Designing a minibinder against an Actinomycetes nuclear transport factor 2 family protein

The chemical problem at this site is that small nonpolar patches sit among arginines, glutamates and glutamines, so a binder has to cover greasy surface while satisfying the polar groups beside it. The target is a nuclear transport factor 2 family protein from Actinomycetes, possibly just one domain of it. All structures and binding effects here are computed predictions, not measurements.

Target sequence: MTAPVSYEAEAACRRLVVAFAQHLDHREFDRVAALFTGDGVWDRHGERLEGPEQILALLEQRPSTQLERHVMTTIHVTQLSPDECAATSYAMIFRAETAPGRPAVVQGPVAVGDFHDRFRLTDSGWKLFFRTSEPVFVIRPT

Starting binder: SEDEETKEEIKEIVKKVVKEVAEKHKSKIKAKIVVQLFGDNFDVIIFVSITTTFEEQDEIKEKVEKELRKAGINNFTIIILN

Structure prediction before any mutation:
Amino acid sequence: MTAPVSYEAEAACRRLVVAFAQHLDHREFDRVAALFTGDGVWDRHGERLEGPEQILALLEQRPSTQLERHVMTTIHVTQLSPDECAATSYAMIFRAETAPGRPAVVQGPVAVGDFHDRFRLTDSGWKLFFRTSEPVFVIRPT
Amino acid sequence: SEDEETKEEIKEIVKKVVKEVAEKHKSKIKAKIVVQLFGDNFDVIIFVSITTTFEEQDEIKEKVEKELRKAGINNFTIIILN
């Protein structure tokens, strides 16, 4: 049984979910890595990244020719203890090549998925302790 | 079943192609593969490493298509995402 989530914890966790997408999509990868605890894990389709250093190193190799937007919504936060929260959120994901420029012409999102997050309260505030995702919809190419 | 055997054959072909493309580009490309039959078409969904370029993705797609046709599998759609 979970206690009702405090407004402060919910707001902090929602801000982390939004910040992750914002920083990732704008290639602010140091800021993505900084959202994690030192022992935080990002498990991406079975590719497990352990700690901010591994996360940053991988993200810096992400192709700069790829334009992405993670439209995060439906963020549901639960509090597991005074210092631990979980969230599930939806991401509608758009991708395109950066060339020939903006606006990029797309036919729609490439996928919609669930993000599953766990957060821990630290001396520096709430931080992301674990992130994974699973696809719910994958859009067929035309 | 016959369909389940085909799904496994498709997965093995995809794994082989991903490995070959990764070796060609001297990159580490990991893939998670989901194969689903919808109607009489196999949706072949390939989730590749976040670092995989469009060039690498295009090569994987093209080679998987070629290998599937060589194996007598012609009813498919390739969906690849990094």
């Amino acid at each position: 049984m979970t206690a009702p989530v405090s407004y402060e914890a919910e707001a902090a966790c929602r801000r982390l979910v939004v910040a992750f997408a914002q920083h990732l999509d704008h290639r602010e990868f140091d800021r993505v890595a900084a959202l994690f605890t030192g022992d935080g894990v990002w498990d991406r389709h079975g590719e497990r990244l352990e700690g901010p250093e591994q996360i940053l190193a991988l993200l810096e190799q992400r192709p700069s020719t790829q334009l992405e937007r993670h439209v995060m919504t439906t963020i549901h936060v639960t509090q597991l203890s005074p210092d631990e929260c979980a969230a599930t959120s939806y991401a509608m994901i758009f991708r395109a090549e950066t060339a020939p420029g903006r606006p990029a012409v797309v036919q729609g999102p490439v996928a919609v998925g669930d993000f599953h997050d766990r957060f821990r309260l630290t001396d520096s505030g709430w931080k992301l302790f674990f992130r994974t995702s699973e696809p719910v919809f994958v859009i067929r190419p035309t | 079943s016959e369909d389940e055997e085909t799904k496994e054959e498709i997965k093995e072909i995809v794994k082989k192609v991903v490995k070959e493309v990764a070796e060609k580009h001297k990159s580490k490309i990991k893939a998670k593969i989901v194969v689903q039959l919808f109607g009489d078409n196999f949706d072949v969904i390939i989730f590749v490493s976040i670092t995989t370029t469009f060039e690498e993705q295009d090569e994987i797609k093209e080679k998987v298509e070629k290998e599937l046709r060589k194996a007598g599998i012609n009813n498919f759609t390739i969906i690849i995402l990094n």

Mutations are always in the binder, and target residues are labelled as such.

1. Asp43Ala+Val48Glu. Asp43 forms a salt bridge with target Arg140, while Val48 grazes target Arg44. Predicted binding after this pair: sharply reduced from the start. No reliable pose emerges, so I can't say whether the missing bridge or the new charge matters more.

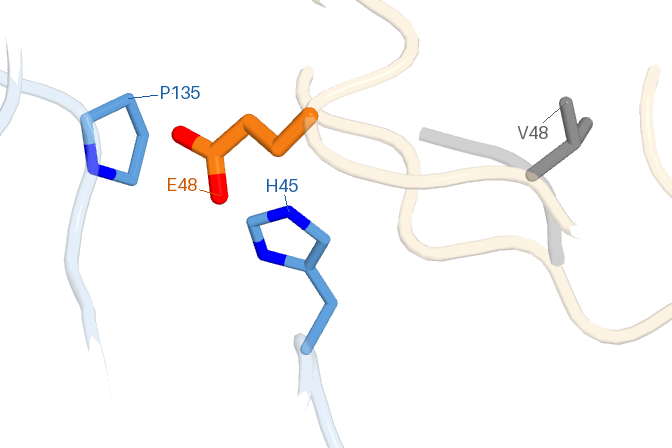
Val48Glu laid onto the earlier pose near target His45 and Pro135, with the old side chain gray, the new one orange and target residues blue. Only one of the repeated predictions is pictured each time, with dashes for its possible hydrogen bonds; the text counts only contacts that most of the models share.

2. Lys32Gln+Ile50Ala+Thr51Leu+Asn82Glu. On the target, Lys32 touches His45; Ile50 contacts Arg44, Leu58 and Arg62; Thr51 meets Leu58 and Gln61; and Asn82 hydrogen-bonds to Gln66 and Arg95. The way I see it, this is a predicted loss for binding. Gln32 bonds to the backbone of target His45, Ala50 covers less, and Leu51 keeps its partners. Glu82 pairs with target Arg44 and Arg62 but sits near target Glu68, and that repulsion, along with the lost asparagine bonds, may outweigh the bridges.

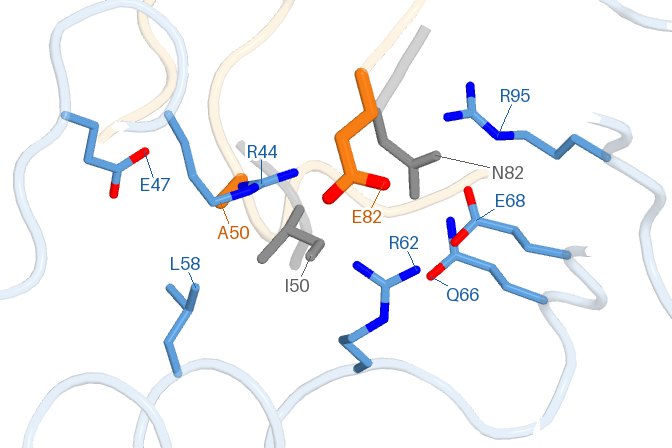
Asn82Glu and Ile50Ala with target Arg44, Leu58, Arg62, Glu68 and Arg95.

3. Phe38Met+Phe47Pro. Phe38 skims target Arg140, and Phe47 lies against target His45, Pro135 and Val138. The likely effect is that modelled binding gets weaker. Met38 stays peripheral, and Pro47 reaches only target His45. Proline also lacks the backbone NH that strands use for pairing, so it is my main suspect.

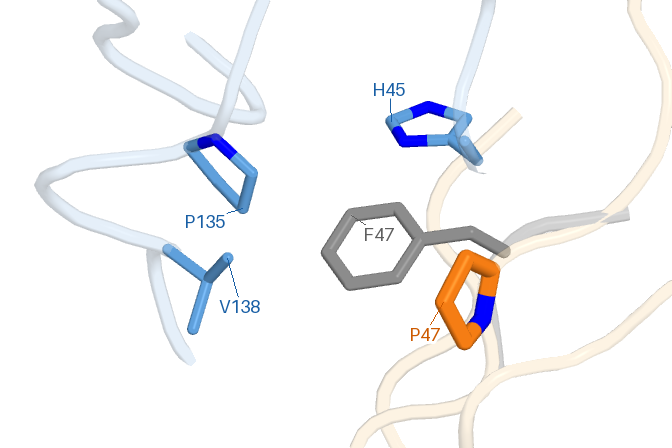
Phe47Pro with target His45, Pro135 and Val138.

4. Phe47Tyr+Ser49Thr+Thr52Gln+Ile79Val. Besides the Phe47 patch, this involves Ile79, resting on target Val138, Arg140 and Pro141, and two loop residues with only glancing contacts. Should the binder carry all four, its predicted affinity falls steeply. The complex has no dependable pose, which leaves the cause open.

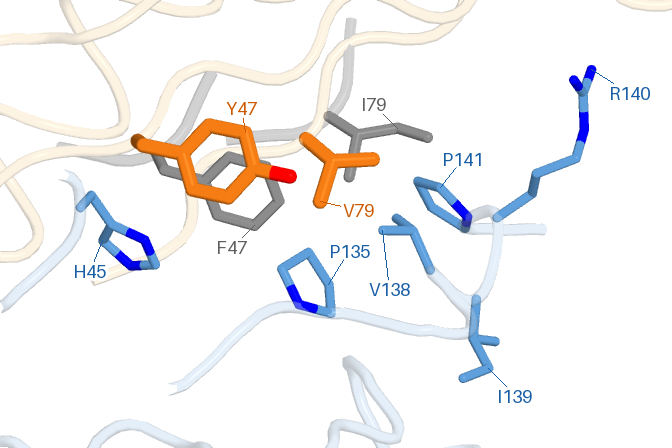
Ile79Val and Phe47Tyr with target His45, Pro135, Val138 and Pro141.

5. Lys30Arg+Thr51Ile. Lys30 leans on target Glu47, and Thr51 on target Leu58 and Gln61. If tested, this pair is expected to come out level with the running best, which remains the starting design. Arg30 finds no lasting partner, and Ile51 keeps the threonine's contacts, suggesting that the hydroxyl is dispensable.

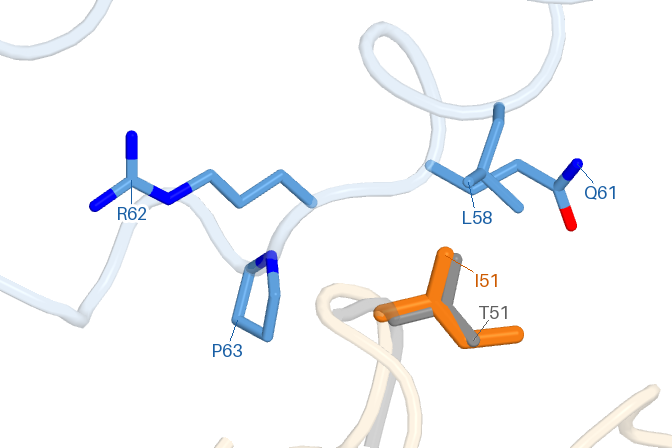
Thr51Ile with target Leu58 and Gln61.

6. Ile50Gln+Phe54Pro. Ile50 sits among target Arg44, Leu58 and Arg62, while Phe54 covers target Gln66, Ala96 and Glu97. In the presence of both mutations, modelled binding appears enhanced, and this becomes the running best. Gln50 keeps the same neighbours and hydrogen-bonds to target Arg62. Pro54 settles against target Pro63 and Glu97. Proline often suits the start of a helix and may steady this one, though either mutation could account for the gain.

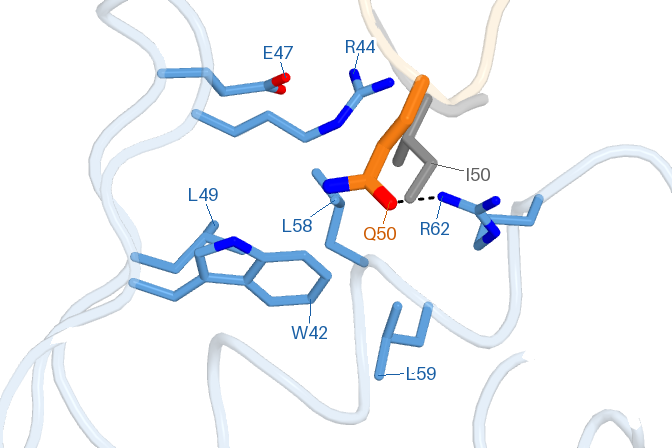
Ile50Gln with target Arg44, Leu58 and Arg62.

7. Phe47Leu+Asn82Asp. Phe47 spans target His45, Pro135 and Val138, and Asn82 now bonds to target Arg44, Gln66 and Arg95. Predicted binding after these mutations: greatly reduced. Leu47 falls short of target Val138, Asp82 gains a salt bridge to target Arg95 but loses target Gln66, and Gln50 lets go of target Arg62. Aspartate cannot donate side-chain hydrogen bonds as asparagine does, which may contribute.

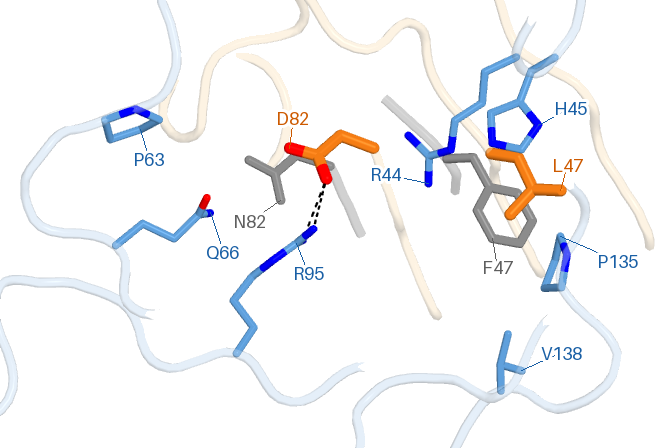
Asn82Asp and Phe47Leu with target His45, Gln66, Arg95 and Val138.

8. Phe47Gln+Ser49Gly. Phe47 has the same partners as before, and Ser49 brushes target Glu47. As I read it, this is a large predicted loss. Gln47 hydrogen-bonds to target His45 but misses target Val138, and Gly49 adds nothing. Less nonpolar cover, a floppier loop, or both could be responsible.

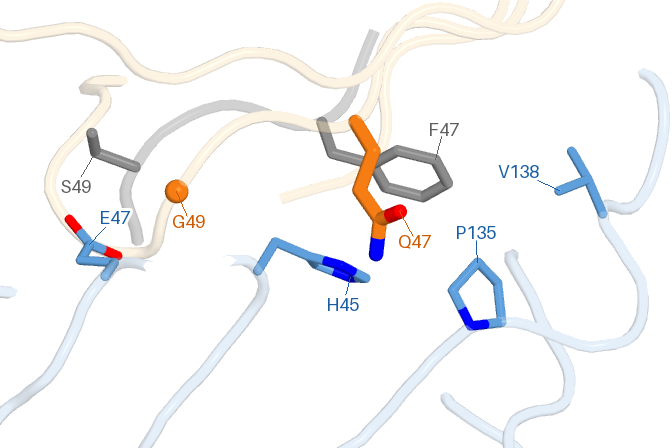
Phe47Gln and Ser49Gly with target His45, Glu47, Pro135 and Val138.

9. Gln50Ala+Asp58Arg. Gln50 contacts target Arg44, Leu58 and Arg62, while Asp58 sits close to the like charge of target Glu97. The likely effect is stronger modelled binding, and the pair joins the running best. Arg58 makes a salt bridge with target Glu97, and Ala50 touches target Leu58 while its backbone bonds to target Arg62. Turning repulsion into attraction is the natural explanation, although it isn't isolated.

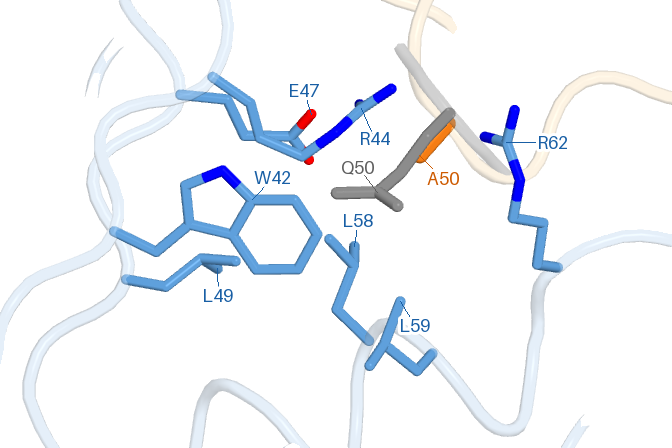
Gln50Ala with target Arg44, Leu58 and Arg62.

10. Thr53Ile+Pro54Lys. Thr53 grazes target Pro63, and Pro54 rests on target Pro63 and Glu97. With these two, affinity is predicted to fall a long way. Ile53 now presses on target Pro63, but Lys54 keeps only target Glu97, and both the Arg58 bridge and the Ala50 backbone bond disappear. Perhaps the loop-to-helix junction shifts, or the lysine competes with Arg58.

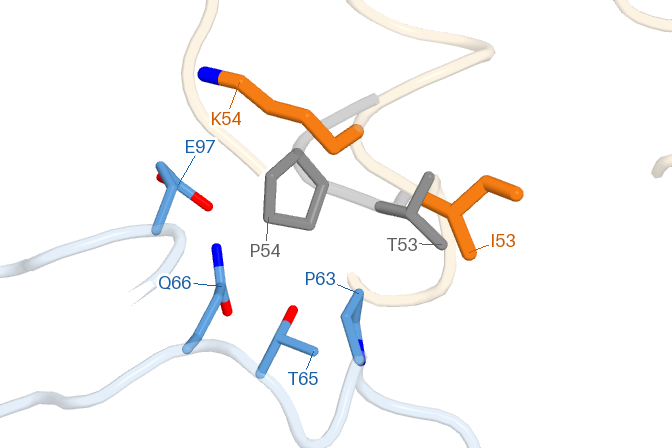
Pro54Lys and Thr53Ile with target Pro63, Gln66 and Glu97.

11. Ala50Ile+Thr51Val+Ile78Leu+Leu81Arg. On the target, Ala50 holds Leu58 and Arg62, Thr51 touches Gln61, Ile78 skims Pro141, and Leu81 covers Val110 and Val138. If tested, this set is expected to finish far behind the running best. Ile50 and Val51 add packing, though the backbone bond at 50 goes and Leu78 makes no lasting contact. Arg81 brings positive charge near target Arg95 and leaves target Val138, a plausible source of the loss.

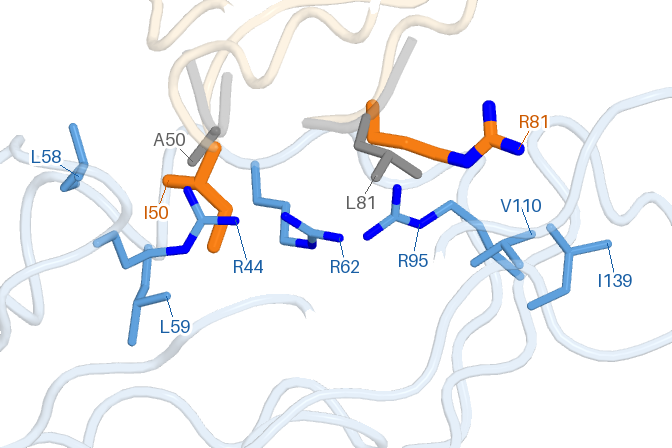
Ala50Ile and Leu81Arg with target Leu58, Arg62, Arg95 and Val110.

12. Asp43Tyr+Thr77Gln. Both original residues meet target Arg140, Asp43 by a salt bridge and Thr77 by packing. Modelled binding appears unaffected, and the running best stands. Tyr43 lies against the arginine, while Gln77 only grazes target Pro141. The bridge seems replaceable, perhaps because aromatic rings also make good arginine partners.

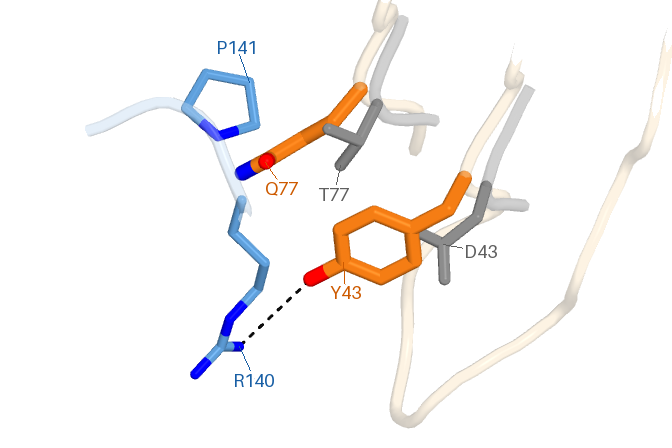
Thr77Gln and Asp43Tyr with target Arg140 and Pro141.

13. Ile33Val+Thr51Ala. Ile33 has no regular target contact, and Thr51 touches target Gln61. Predicted binding after the pair: reduced. Ala51 still reaches that glutamine, but backbone bonds from Ala50 to target Arg62 and from Asn82 to target Arg44 vanish. Smaller side chains may support the fold or loop less well.

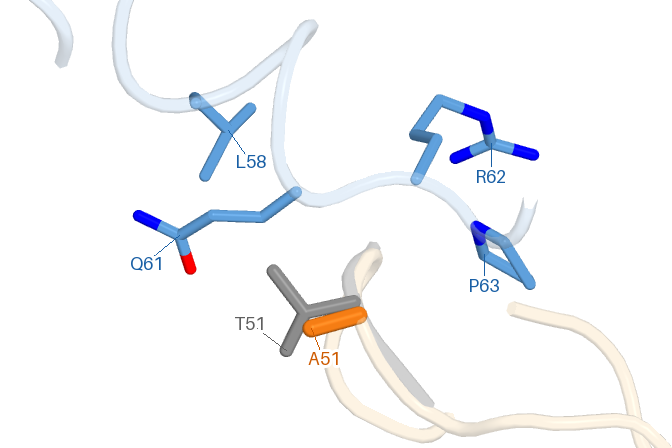
Thr51Ala with target Leu58, Gln61 and Arg62.

14. Ala50Glu+Pro54Lys+Arg58Lys+Ile79Val. On the target, Ala50 meets Leu58 and Arg62, Pro54 and Arg58 share Glu97, and Ile79 spans Val138, Arg140 and Pro141. To my eye, this is a heavy predicted loss. Glu50 bridges to target Arg44 and Arg62, and Lys54 to target Glu97, yet Lys58 disengages and Val79 retains only target Val138. Exposed salt bridges may not repay the lost packing and the loss of proline's rigidity.

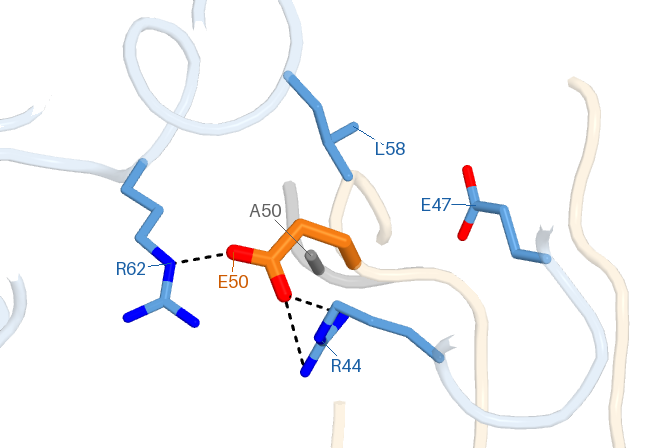
Ala50Glu with target Arg44, Leu58 and Arg62.

15. Phe38Ile+Phe47Gln+Ile79Thr+Leu81Phe. On the target, Phe38 skims Arg140, Phe47 now rests on Pro135, Ile79 spans Val138, Arg140 and Pro141, and Leu81 covers Val110 and Val138. Modelled binding is likely to get neither stronger nor weaker, so none is kept. Gln47 bonds to target His45, Thr79 loses target Arg140, and Phe81 spreads over target Val110, Ala111, Pro135 and Val138. The new ring may make up for the one removed at 47, which would explain the contrast with step 8.

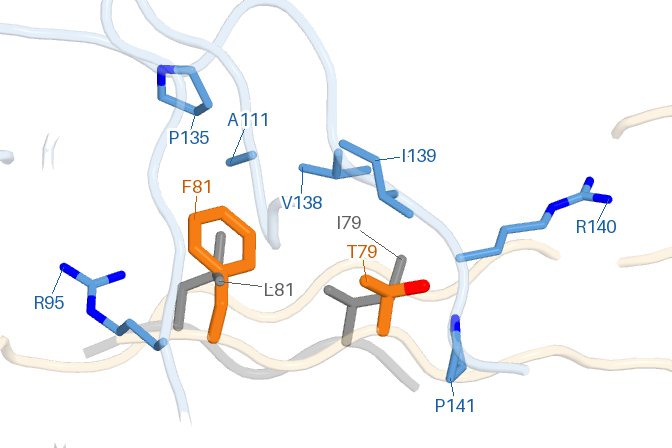
Leu81Phe and Ile79Thr with target Ala111, Pro135, Val138 and Pro141.

16. Phe47Asn+Ala50Gln+Pro54Met+Asn82Tyr. On the target, Phe47 touches Pro135, Ala50 meets Leu58 and Arg62, Pro54 meets Pro63 and Glu97, and Asn82 bonds to Arg44, Gln66 and Arg95. Should the binder carry these, its expected affinity drops sharply. Asn47 leaves target Pro135, Met54 leaves target Pro63, and Tyr82 packs against target Arg95 without hydrogen-bonding to it. Gln50 regains its step 6 contacts, so I suspect the other three.

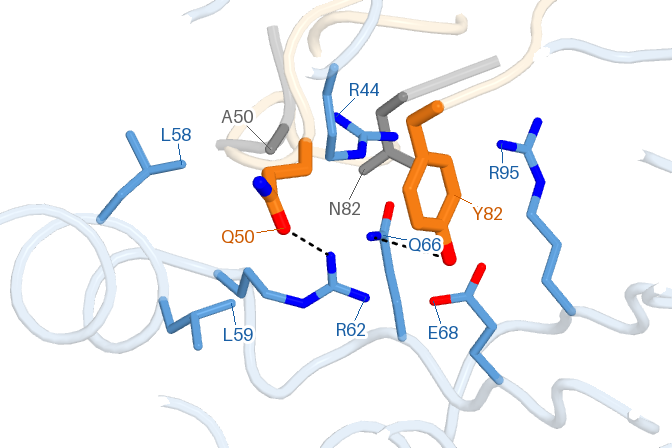
Asn82Tyr and Ala50Gln with target Arg44, Arg62, Gln66 and Arg95.

17. Asp43Tyr+Ser49His+Thr52Ile+Leu81Lys. Asp43 pairs with target Arg140, Ser49 and Thr52 brush target Glu47 and Pro63 respectively, and Leu81 covers target Val110 and Val138. This variant is predicted to come out far behind the running best. No trustworthy pose is found. Tyr43 is tolerated in step 12, so the likelier causes are a charge on the valine patch or extra bulk in the loop.

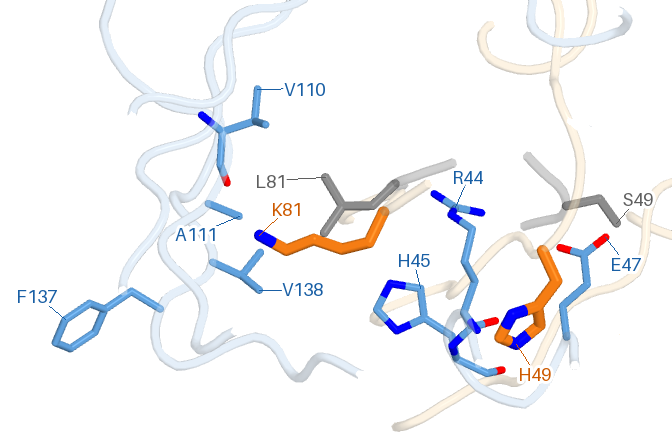
Leu81Lys and Ser49His laid onto the earlier pose near target Glu47, Val110 and Val138.

18. Lys26Gly+Lys30Pro+Leu37Gln+Asn41Ile. None of the original residues is in sustained contact with the target. In the presence of these mutations, modelled binding appears enhanced, and all four enter the running best. Pro30 only grazes target Glu47, while elsewhere Ser49 gains a hydrogen bond to it and Thr51 regains target Leu58. The mutated residues' own contacts don't explain the gain, so the effect may run through the binder's fold.

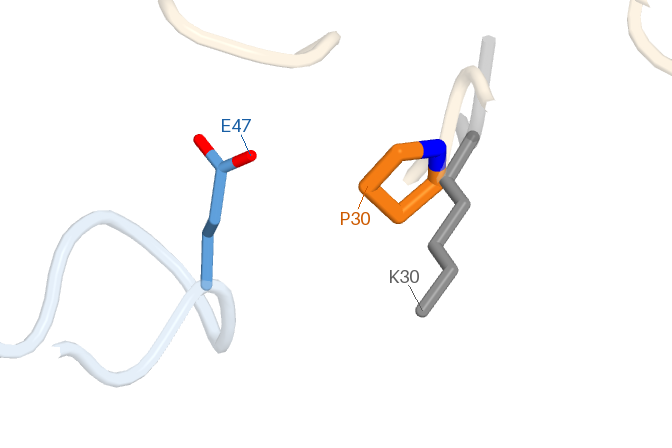
Lys30Pro with target Glu47.

19. Pro30Tyr+Asn82Trp. Pro30 skims target Glu47, and Asn82 bonds to target Arg44, Arg62, Gln66 and Arg95. Predicted binding after the pair: greatly reduced. Tyr30 gains packing and a bond to the backbone of target His45, but Trp82 merely leans on target Glu68 and Arg95, and Ala50 loses its backbone bonds. Dismantling these polar networks probably costs more than the rings return.

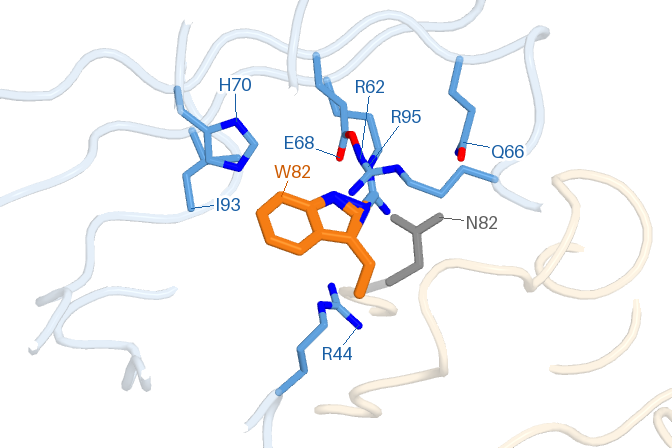
Asn82Trp with target Arg44, Arg62, Gln66, Glu68 and Arg95.

The best design overall comes from step 18 and carries Lys26Gly+Lys30Pro+Leu37Gln+Asn41Ile+Ile50Ala+Phe54Pro+Asp58Arg. It has a confidently modelled interface and is predicted to bind far better than the start.

Final binder: SEDEETKEEIKEIVKKVVKEVAEKHGSKIPAKIVVQQFGDIFDVIIFVSATTTPEEQREIKEKVEKELRKAGINNFTIIILN

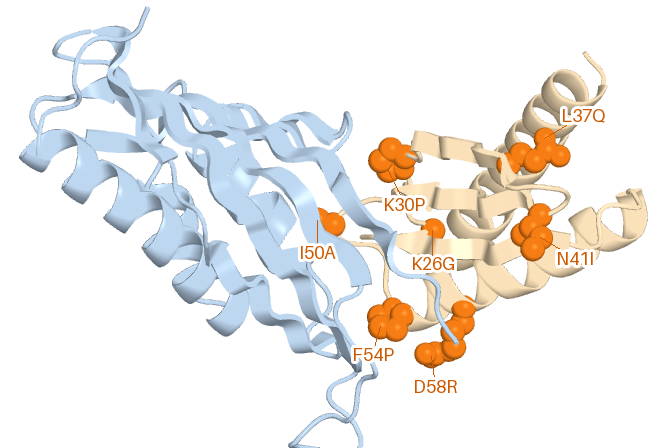
The final complex, with the target pale blue, the binder pale orange and side chains that differ from the start as orange spheres.

So what does this target want? Mutations always come in groups here, so single-position preferences are inferences. The predictions favor nonpolar cover from binder Ile45, Phe47, Ile79 and Leu81 over target Val110, Pro135, Val138 and Pro141. Losing the ring at 47 is tolerated only in the variant that adds one at 81, and variants with a positive charge at 81 fare badly.

On the polar side, they favor Asn82, which bonds to target Arg44, Arg62, Gln66 and Arg95 through its backbone and amide; every variant with an acid or aromatic there loses ground. They also favor Pro54 against target Pro63, with Arg58 facing target Glu97. The loop works with Ser49 near target Glu47, alanine or glutamine at 50 bonding to target Arg62, and threonine or isoleucine at 51, while either aspartate or tyrosine at 43 can meet target Arg140. Avoid lysine at 54, like charges facing each other, and new salt bridges bought at the expense of existing packing or hydrogen bonds.